# Design review: a nanobody against ribosomal protein bS18

The target is the bacterial small ribosomal subunit protein bS18: MAIKRPARRRVCYYCENKKEPDYKNYEELRQFMTDRARIKSRRQTGLCNKHQKRLALQIKRARQLALLPYVVV

The starting design is a 125-residue nanobody (VHH): QVQLQESGGGLVQAGGSLRLSCAASGRNFRLLSGGWFRKAPGKEREFVAAINLNSGEEYYADSVKGRFAFSRDNAKNTVYLQMNSLKPEDTAVYYCVALAELRLPSGGTVKKRYWGQGTQVTVSS

Structure prediction before any mutation:
């Protein structure tokens, strides 16, 4: 199930929805990781710098708790 | 290769207690973390609790905080989840998950997640 969106300027998901990255909501964090479980770049995520940094910290924490995978090599 | 074996599930009255166990077996590994997820019929699998075995930090879903507690036996590669004040809403199949560090024949290491097969917990009213 994919939503087709018009081409336009990206808005930071966390800013728009007034949310913060949280390892407990690891399923949401997964959408910001590639199929090989790398953290997506800011270009790929469209997140602001602040939320991109917080996302990375929460994904690292989720990995340490076995909630999310490490990079597939 | 690491295998996880859950035990300790069963039927209990509301307000009762159960202790789940998750024992890891295998060669040339150590556990880095352990945790539990649960799946109830008609619901998505949800996070219950996790522990970082290096730091000792424990994390709990809001719905179980204050009622569930970890303990561990490092010598047996086993993590325990004490579940107190159980409610009918806690009824589910409980799956343990663990992050293990594997020592490779080449001398390096790799980290892998492993899942158990699940143990049924049923809380009657």
């Amino acid at each position: 199930m994919a939503i087709k969106r018009p081409a336009r300027r990206r808005v930071c998901y966390y800013c728009e929805n007034k949310k913060e990255p949280d390892y407990k909501n690891y399923e949401e964090l997964r959408q910001f990781m590639t199929d090989r479980a790398r953290i997506k770049s800011r270009r790929q995520t469209g997140l602001c710098n602040k939320h991109q940094k917080r996302l990375a910290l929460q994904i690292k924490r989720a990995r340490q708790l076995a909630l999310l995978p490490y990079v597939v090599v | 290769q690491v295998q996880l074996q859950e035990s300790g599930g069963g039927l209990v009255q509301a307000g009762g207690s159960l202790r789940l166990s998750c024992a890891a077996s295998g060669r040339n590994f150590r556990l880095l973390s352990g945790g539990w997820f649960r799946k109830a019929p008609g619901k998505e699998r949800e996070f219950v609790a996790a522990i970082n075995l290096n730091s000792g930090e424990e994390y709990y879903a809001d719905s179980v905080k204050g009622r569930f507690a970890f303990s561990r036996d490092n010598a047996k590669n086993t993590v325990y989840l004490q579940m107190n004040s159980l409610k009918p809403e806690d009824t589910a199949v409980y799956y343990c998950v663990a992050l293990a560090e594997l020592r490779l024949p080449s001398g390096g290491t790799v980290k892998k997640r492993y899942w158990g097969q699940g143990t049924q917990v049923t809380v009657s009213s």

Residues are numbered sequentially along each chain, not by an antibody scheme. Every structure and outcome here is a model's prediction, with no experimental testing behind it.

The nanobody sits against the target's helical Arg61 to Leu65, the loop that follows through Tyr70, and a patch from Tyr23 to Tyr26. Its CDR3 lies along that loop, CDR1 and CDR2 meet the helix, and framework Phe37 and Phe47 rest on target Leu67. Binder Asp62 forms a salt bridge with target Lys24, while binder Glu44 lies near the like-charged target Glu27. Each candidate mutates the parent, meaning the best design so far, and is compared with it.

1. The first candidate combines I51R and Y59N in CDR2 with R113K in CDR3. Ile51 grazes target Leu65, and Tyr59 packs against target Tyr23, Arg61 and Leu65. Arg113 hydrogen-bonds to the backbone of target Ala66 and Leu67 and lies against Ala66 and Leu68. The calculation disfavors the set and gives no reliable pose. Losing an aromatic ring or the guanidinium group could matter, but the effects cannot be separated.

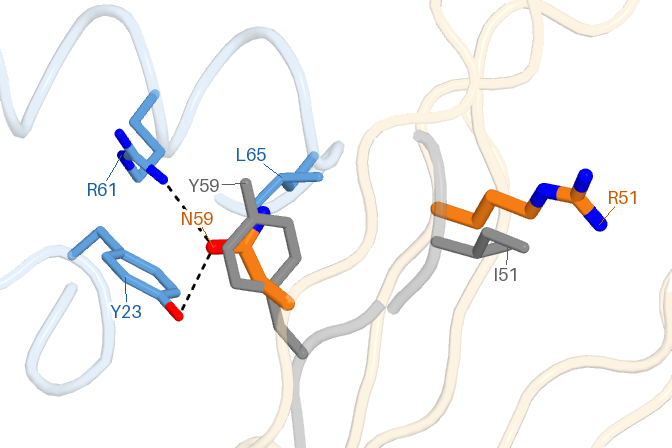
Y59N and I51R near target Tyr23, Arg61 and Leu65, with old side chains gray, new ones orange and target residues blue. Here and below, any dashes link polar atoms that lie close in one sampled model; a bond that most other predictions lack is treated as absent in the text.

2. K112N replaces a CDR3 lysine that has no lasting target contact. The calculation is indifferent, and the parent stays. The pose is uncertain, but the lysine's charge appears to contribute little.

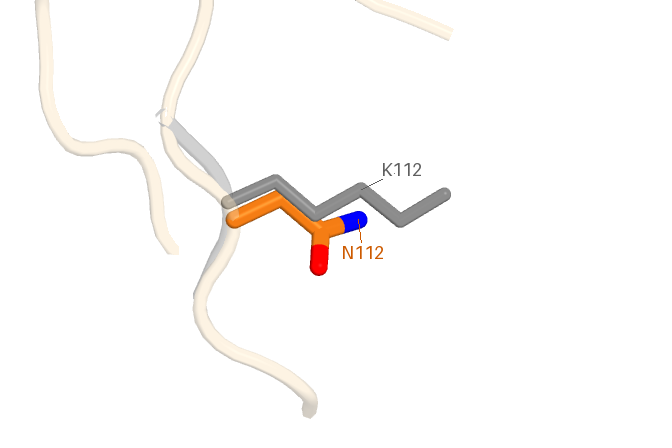
K112N, with no target residue near enough to draw.

3. V97I, L99Y and R113W enlarge CDR3 side chains. Val97 touches target Ala66, Leu99 touches target Gln64, Ala66 and Tyr70, and Arg113 holds the loop backbone. This candidate is disfavored, with no dependable placement. Crowding around target Ala66 is plausible, though no single mutation can be blamed.

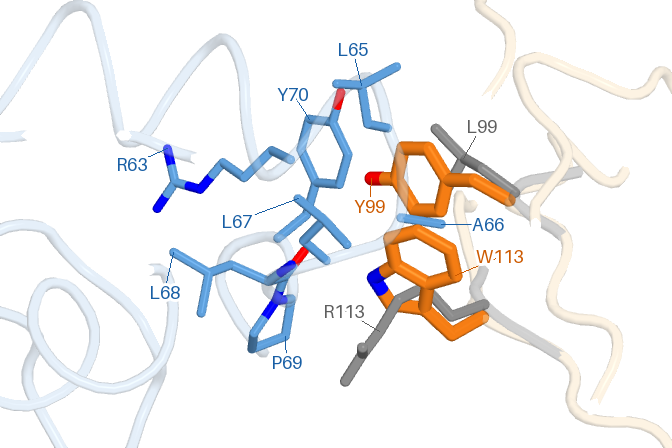
R113W and L99Y laid onto the parent's pose, beside target Arg63 and Leu65 through Tyr70.

4. L99A shortens the leucine lying against target Gln64, Ala66 and Tyr70, and K112N again replaces the uninvolved lysine. The calculation strongly favors the pair, which becomes the parent. Ala99 packs only on target Ala66, and Asn112 brushes target Tyr70. Binder Arg113 gains contact with target Pro69, while binder Asp62 loses its salt bridge. Since K112N alone changed little, L99A is the likelier cause, perhaps because a methyl group lets CDR3 settle closer to the loop.

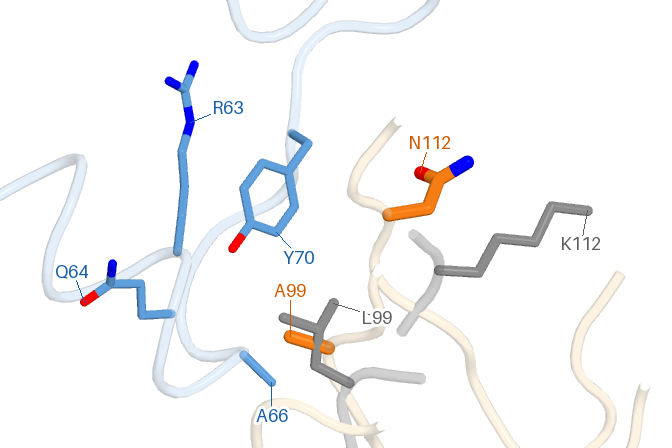
L99A and K112N with target Arg63, Gln64, Ala66 and Tyr70.

5. Next come N52Y, K111E and R113H. Asn52 in CDR2 skims target Leu65, Lys111 in CDR3 rests on target Tyr70, and Arg113 holds the loop, now including Pro69. The result is disfavored. Tyr52 bonds to the backbone of target Arg61 and packs along the helix, Glu111 keeps the Tyr70 contact, and His113 bonds to the backbone of target Arg63 instead of the loop. Binder Ser33, Phe37 and Ala99 lose or swap packing partners, suggesting a shifted fit that the new contacts do not repay.

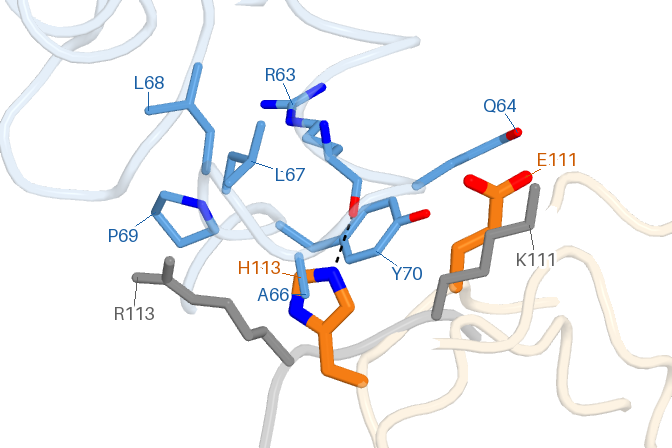
R113H and K111E with target Arg63, Gln64 and Ala66 through Tyr70.

6. V97S and A99M change the CDR3 residues that pack on target Ala66, and N112F changes one at the edge of target Tyr70. The calculation strongly disfavors them and settles on no clear pose. Methionine may refill the space freed at position 99, but the other mutations could also contribute.

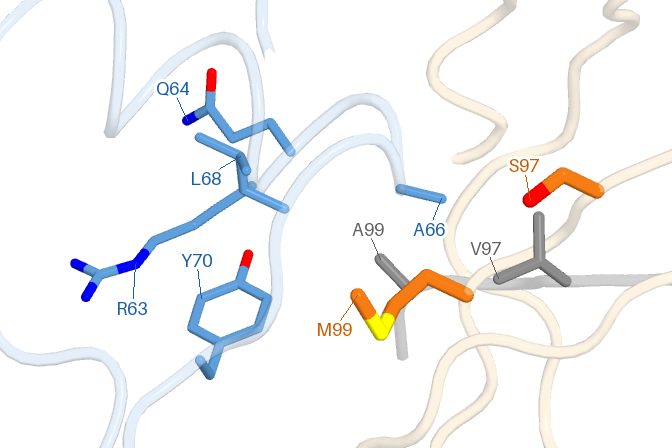
A99M and V97S with target Arg63, Gln64, Ala66, Leu68 and Tyr70.

7. A98Y, N112S and R113S all fall in CDR3. Ala98 and Asn112 lightly touch target Ala66 and Tyr70, respectively, and Arg113 bonds to the loop backbone. This combination is heavily disfavored, and its placement is unresolved. Serine probably lacks arginine's reach, and tyrosine may not fit at 98.

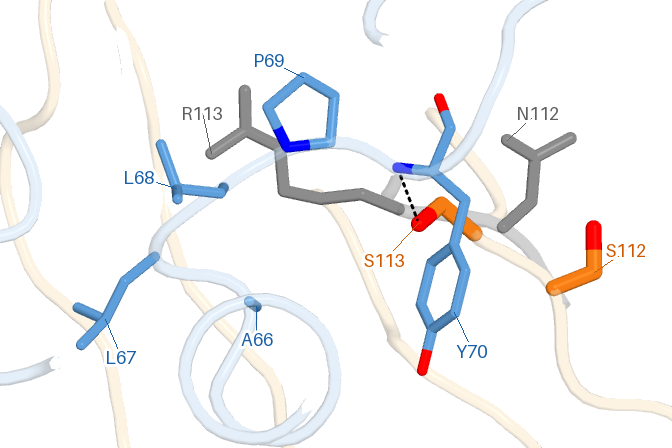
R113S and N112S beside target Ala66 through Tyr70.

8. L32Q alters a CDR1 residue that grazes target Gln64 and Tyr70, while R113Q replaces the arginine lying along the loop. The pair is disfavored by a wide margin. Gln32 keeps the same faint contacts. Gln113 still bonds to the backbone of target Ala66 and touches Pro69, but loses the Leu67 bond and the remaining packing. A new backbone hydrogen bond between binder Phe47 and target Tyr26 apparently cannot compensate.

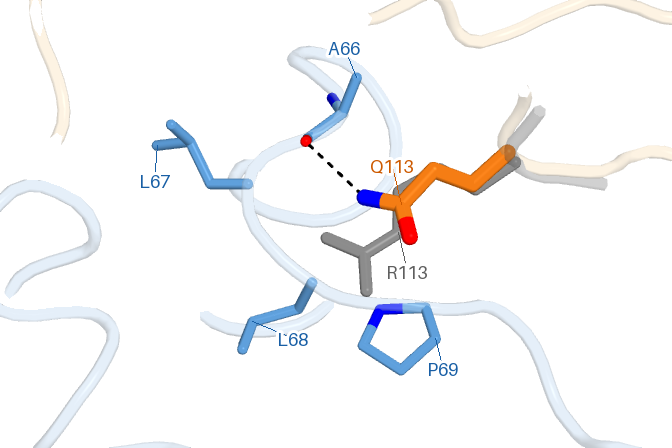
R113Q with target Ala66 through Pro69.

9. A98W alone replaces the alanine that just reaches target Ala66. The calculation strongly disfavors it, leaving no trustworthy pose. So slight a contact explains little, but an indole ring here may disturb the base of CDR3.

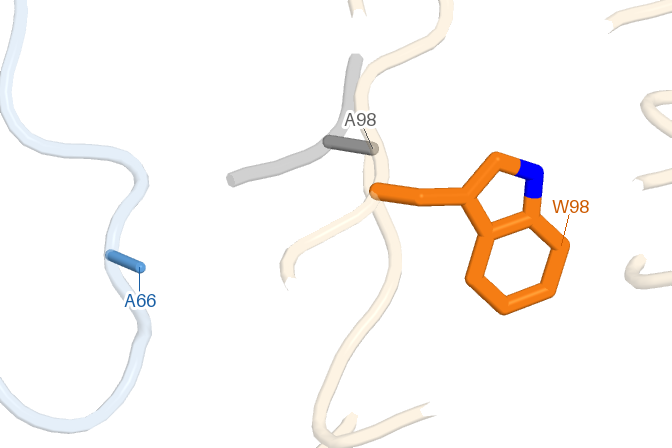
A98W with target Ala66.

10. R113Q is now tried alone, on the residue that bonds to target Ala66 and Leu67 and packs along the loop. It is sharply disfavored. Gln113 retains only packing on target Pro69, so this mutation suffices for a loss like that of candidate 8. Arginine's length and guanidinium donors probably suit the loop's backbone carbonyls better than a shorter, neutral amide.

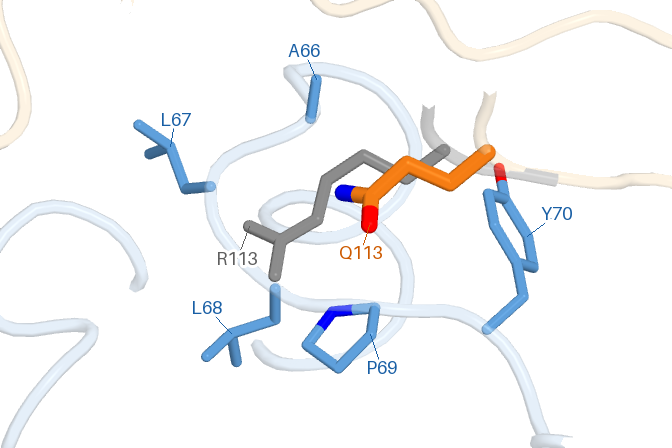
R113Q beside target Ala66 through Tyr70.

11. A99Y and K111V replace residues that pack on target Ala66 and Tyr70, respectively. The calculation weighs heavily against this candidate and cannot place it reliably. Bulk at 99 is again a suspect, although the shorter side chain at 111 is not tested separately.

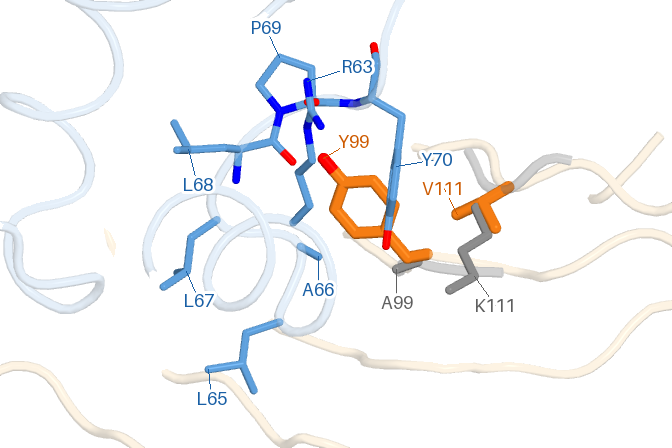
A99Y and K111V laid onto the parent's pose, beside target Arg63 and Leu65 through Tyr70.

12. S33M changes the CDR1 serine that hydrogen-bonds to the backbone of target Gln64 and touches Leu65. It is strongly disfavored, and no firm pose emerges. Methionine lacks the hydroxyl and is probably too long for a position so near the end of the helix.

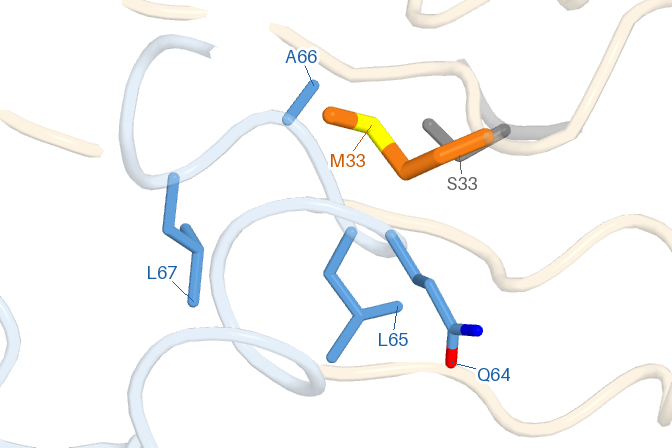
S33M laid onto the parent's pose, beside target Gln64 through Leu67.

13. E57I in CDR2 accompanies A98L and N112T. In the parent, Glu57 hydrogen-bonds to target Tyr23 and forms a salt bridge with target Arg61, while Ala98 and Asn112 make only glancing contacts. The set is strongly disfavored, with an uncertain pose. Isoleucine can make neither polar interaction, but added bulk at 98 is another possible cause.

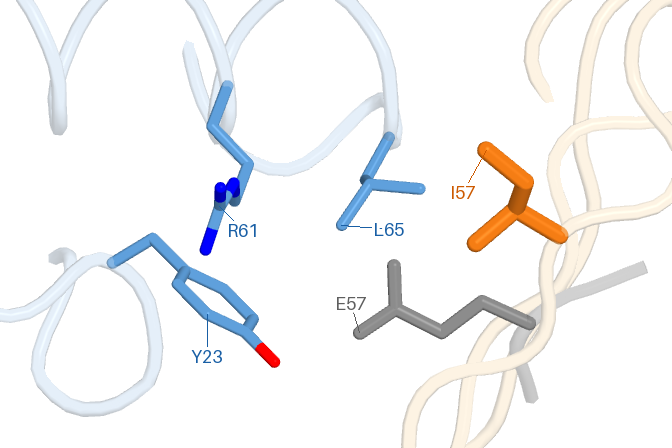
E57I with target Tyr23, Arg61 and Leu65.

14. V97S by itself swaps the valine on target Ala66 for a small polar residue. The calculation disfavors it. Ser97 hardly reaches Ala66, and binder Ala99 loses its packing there too. Valine's branched, nonpolar side chain seems to support this small hydrophobic patch.

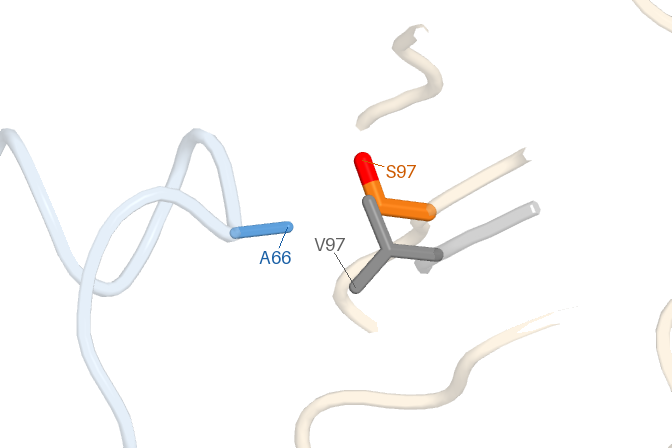
V97S with target Ala66.

15. R113S, this time alone, shortens the arginine that spans target Ala66 to Pro69. It is disfavored by a large margin and yields no credible pose. As with glutamine, the likely problem is lost hydrogen bonding and packing along the loop.

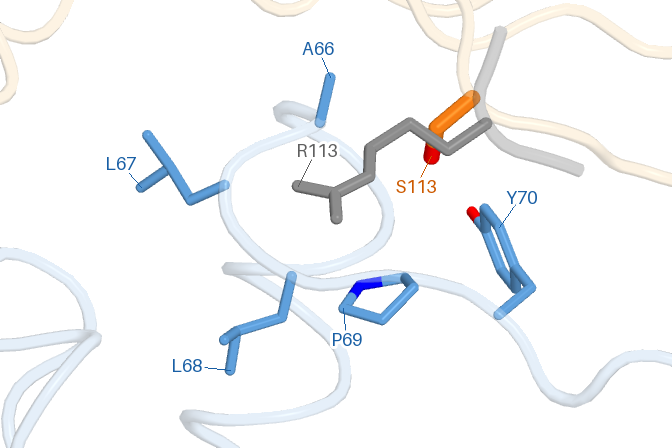
R113S beside target Ala66 through Tyr70.

16. A99F puts a ring in place of the methyl group touching target Ala66. The calculation strongly disfavors it and finds no convincing placement. Together with the leucine, methionine and tyrosine results, this suggests that position 99 has little room.

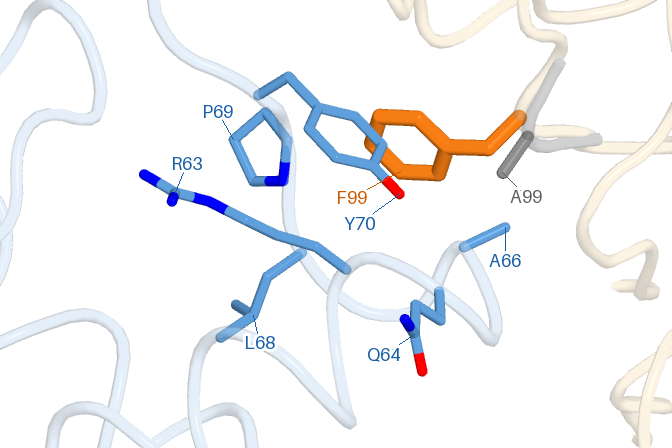
A99F laid onto the parent's pose, with target Arg63, Gln64, Ala66, Leu68, Pro69 and Tyr70.

17. N112A trims the asparagine that brushes target Tyr70. The calculation shows no clear preference, so the parent is kept. Ala112 brushes Tyr70 in the same way, suggesting that the amide is dispensable.

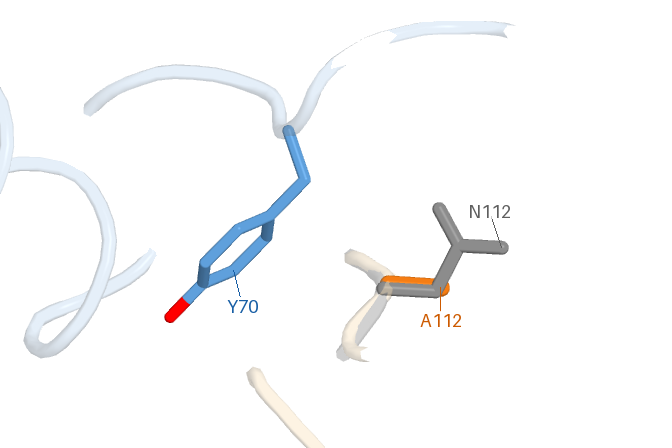
N112A with target Tyr70.

18. A50V enlarges a CDR2 alanine that only skims target Leu65 in this parent. It is strongly favored and is carried forward. Val50 packs properly against Leu65, and its extra methyl groups probably fill a small nonpolar gap.

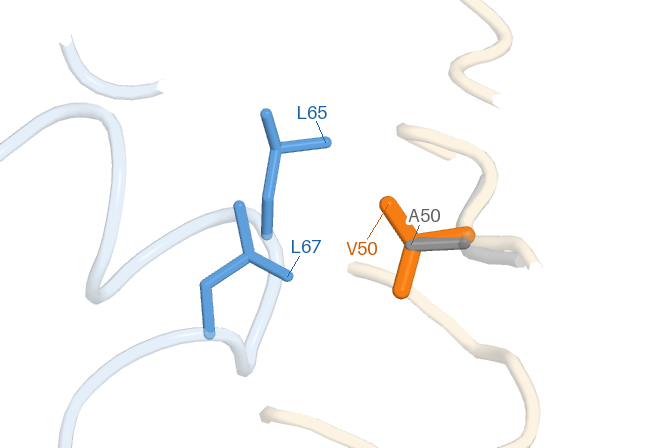
A50V with target Leu65 and Leu67.

19. N52S, S55D and Y59M all alter CDR2. Asn52 grazes target Leu65, and Ser55 has no consistent contact. Tyr59, in this parent, bonds to the backbone of target Lys24 and packs on Lys24 and Leu67. The calculation favors the set, which becomes the parent. Asp55 forms a salt bridge with target Arg61, and Ser52 lightly touches Arg61 and Leu65. Met59 gives up the hydrogen bond but keeps the packing and adds target Tyr23. Binder Glu57 also gains packing on Tyr23, while binder Phe37 leaves target Leu67. The added charge pairing is a plausible benefit, though no mutation is isolated.

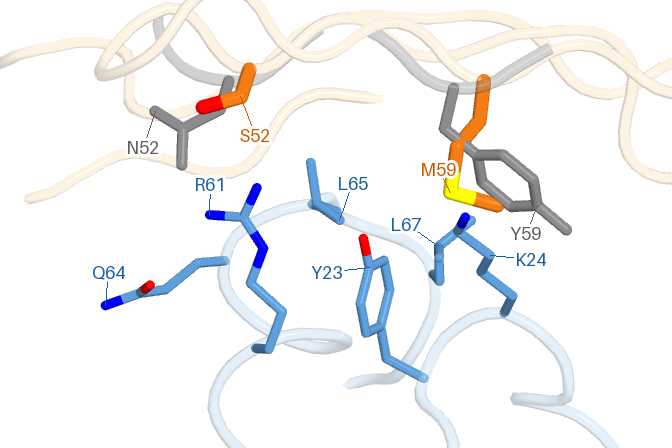
Y59M and N52S with target Tyr23, Lys24, Arg61, Gln64, Leu65 and Leu67.

The best design overall is candidate 19, carrying A50V, N52S, S55D, Y59M, L99A and K112N. The calculation strongly favors it over the start and predicts its interface with confidence.

Its sequence is: QVQLQESGGGLVQAGGSLRLSCAASGRNFRLLSGGWFRKAPGKEREFVAVISLNDGEEMYADSVKGRFAFSRDNAKNTVYLQMNSLKPEDTAVYYCVAAAELRLPSGGTVKNRYWGQGTQVTVSS

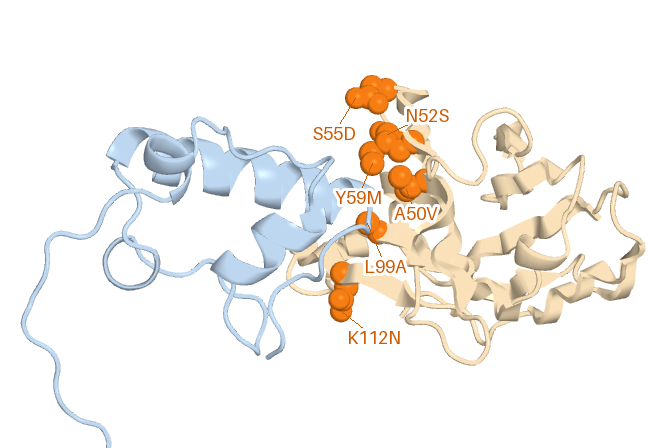
The final complex, with the target pale blue, the binder pale orange and side chains that differ from the start as orange spheres.

Against this target, the predictions favor a close fit around Gln64 to Pro69. On the binder, that means arginine at 113 to hydrogen-bond to the loop backbone, serine at 33 for the backbone of target Gln64, and compact nonpolar residues: Val97 and Ala99 against target Ala66, and Val50 against target Leu65.

The favored design also offers acidic Asp55 and Glu57 to target Arg61, and nonpolar Met59, Phe37 and Phe47 to the surface formed by target Tyr23, Lys24, Tyr26 and Leu67. Binder Lys111 rests on target Tyr70. These choices are less certain because none is tested alone. Position 112 appears tolerant, at least among lysine, asparagine and alanine.

The predictions argue against replacing binder Arg113, putting bulk at 33, 98 or 99, or trading Val97 for a small polar residue.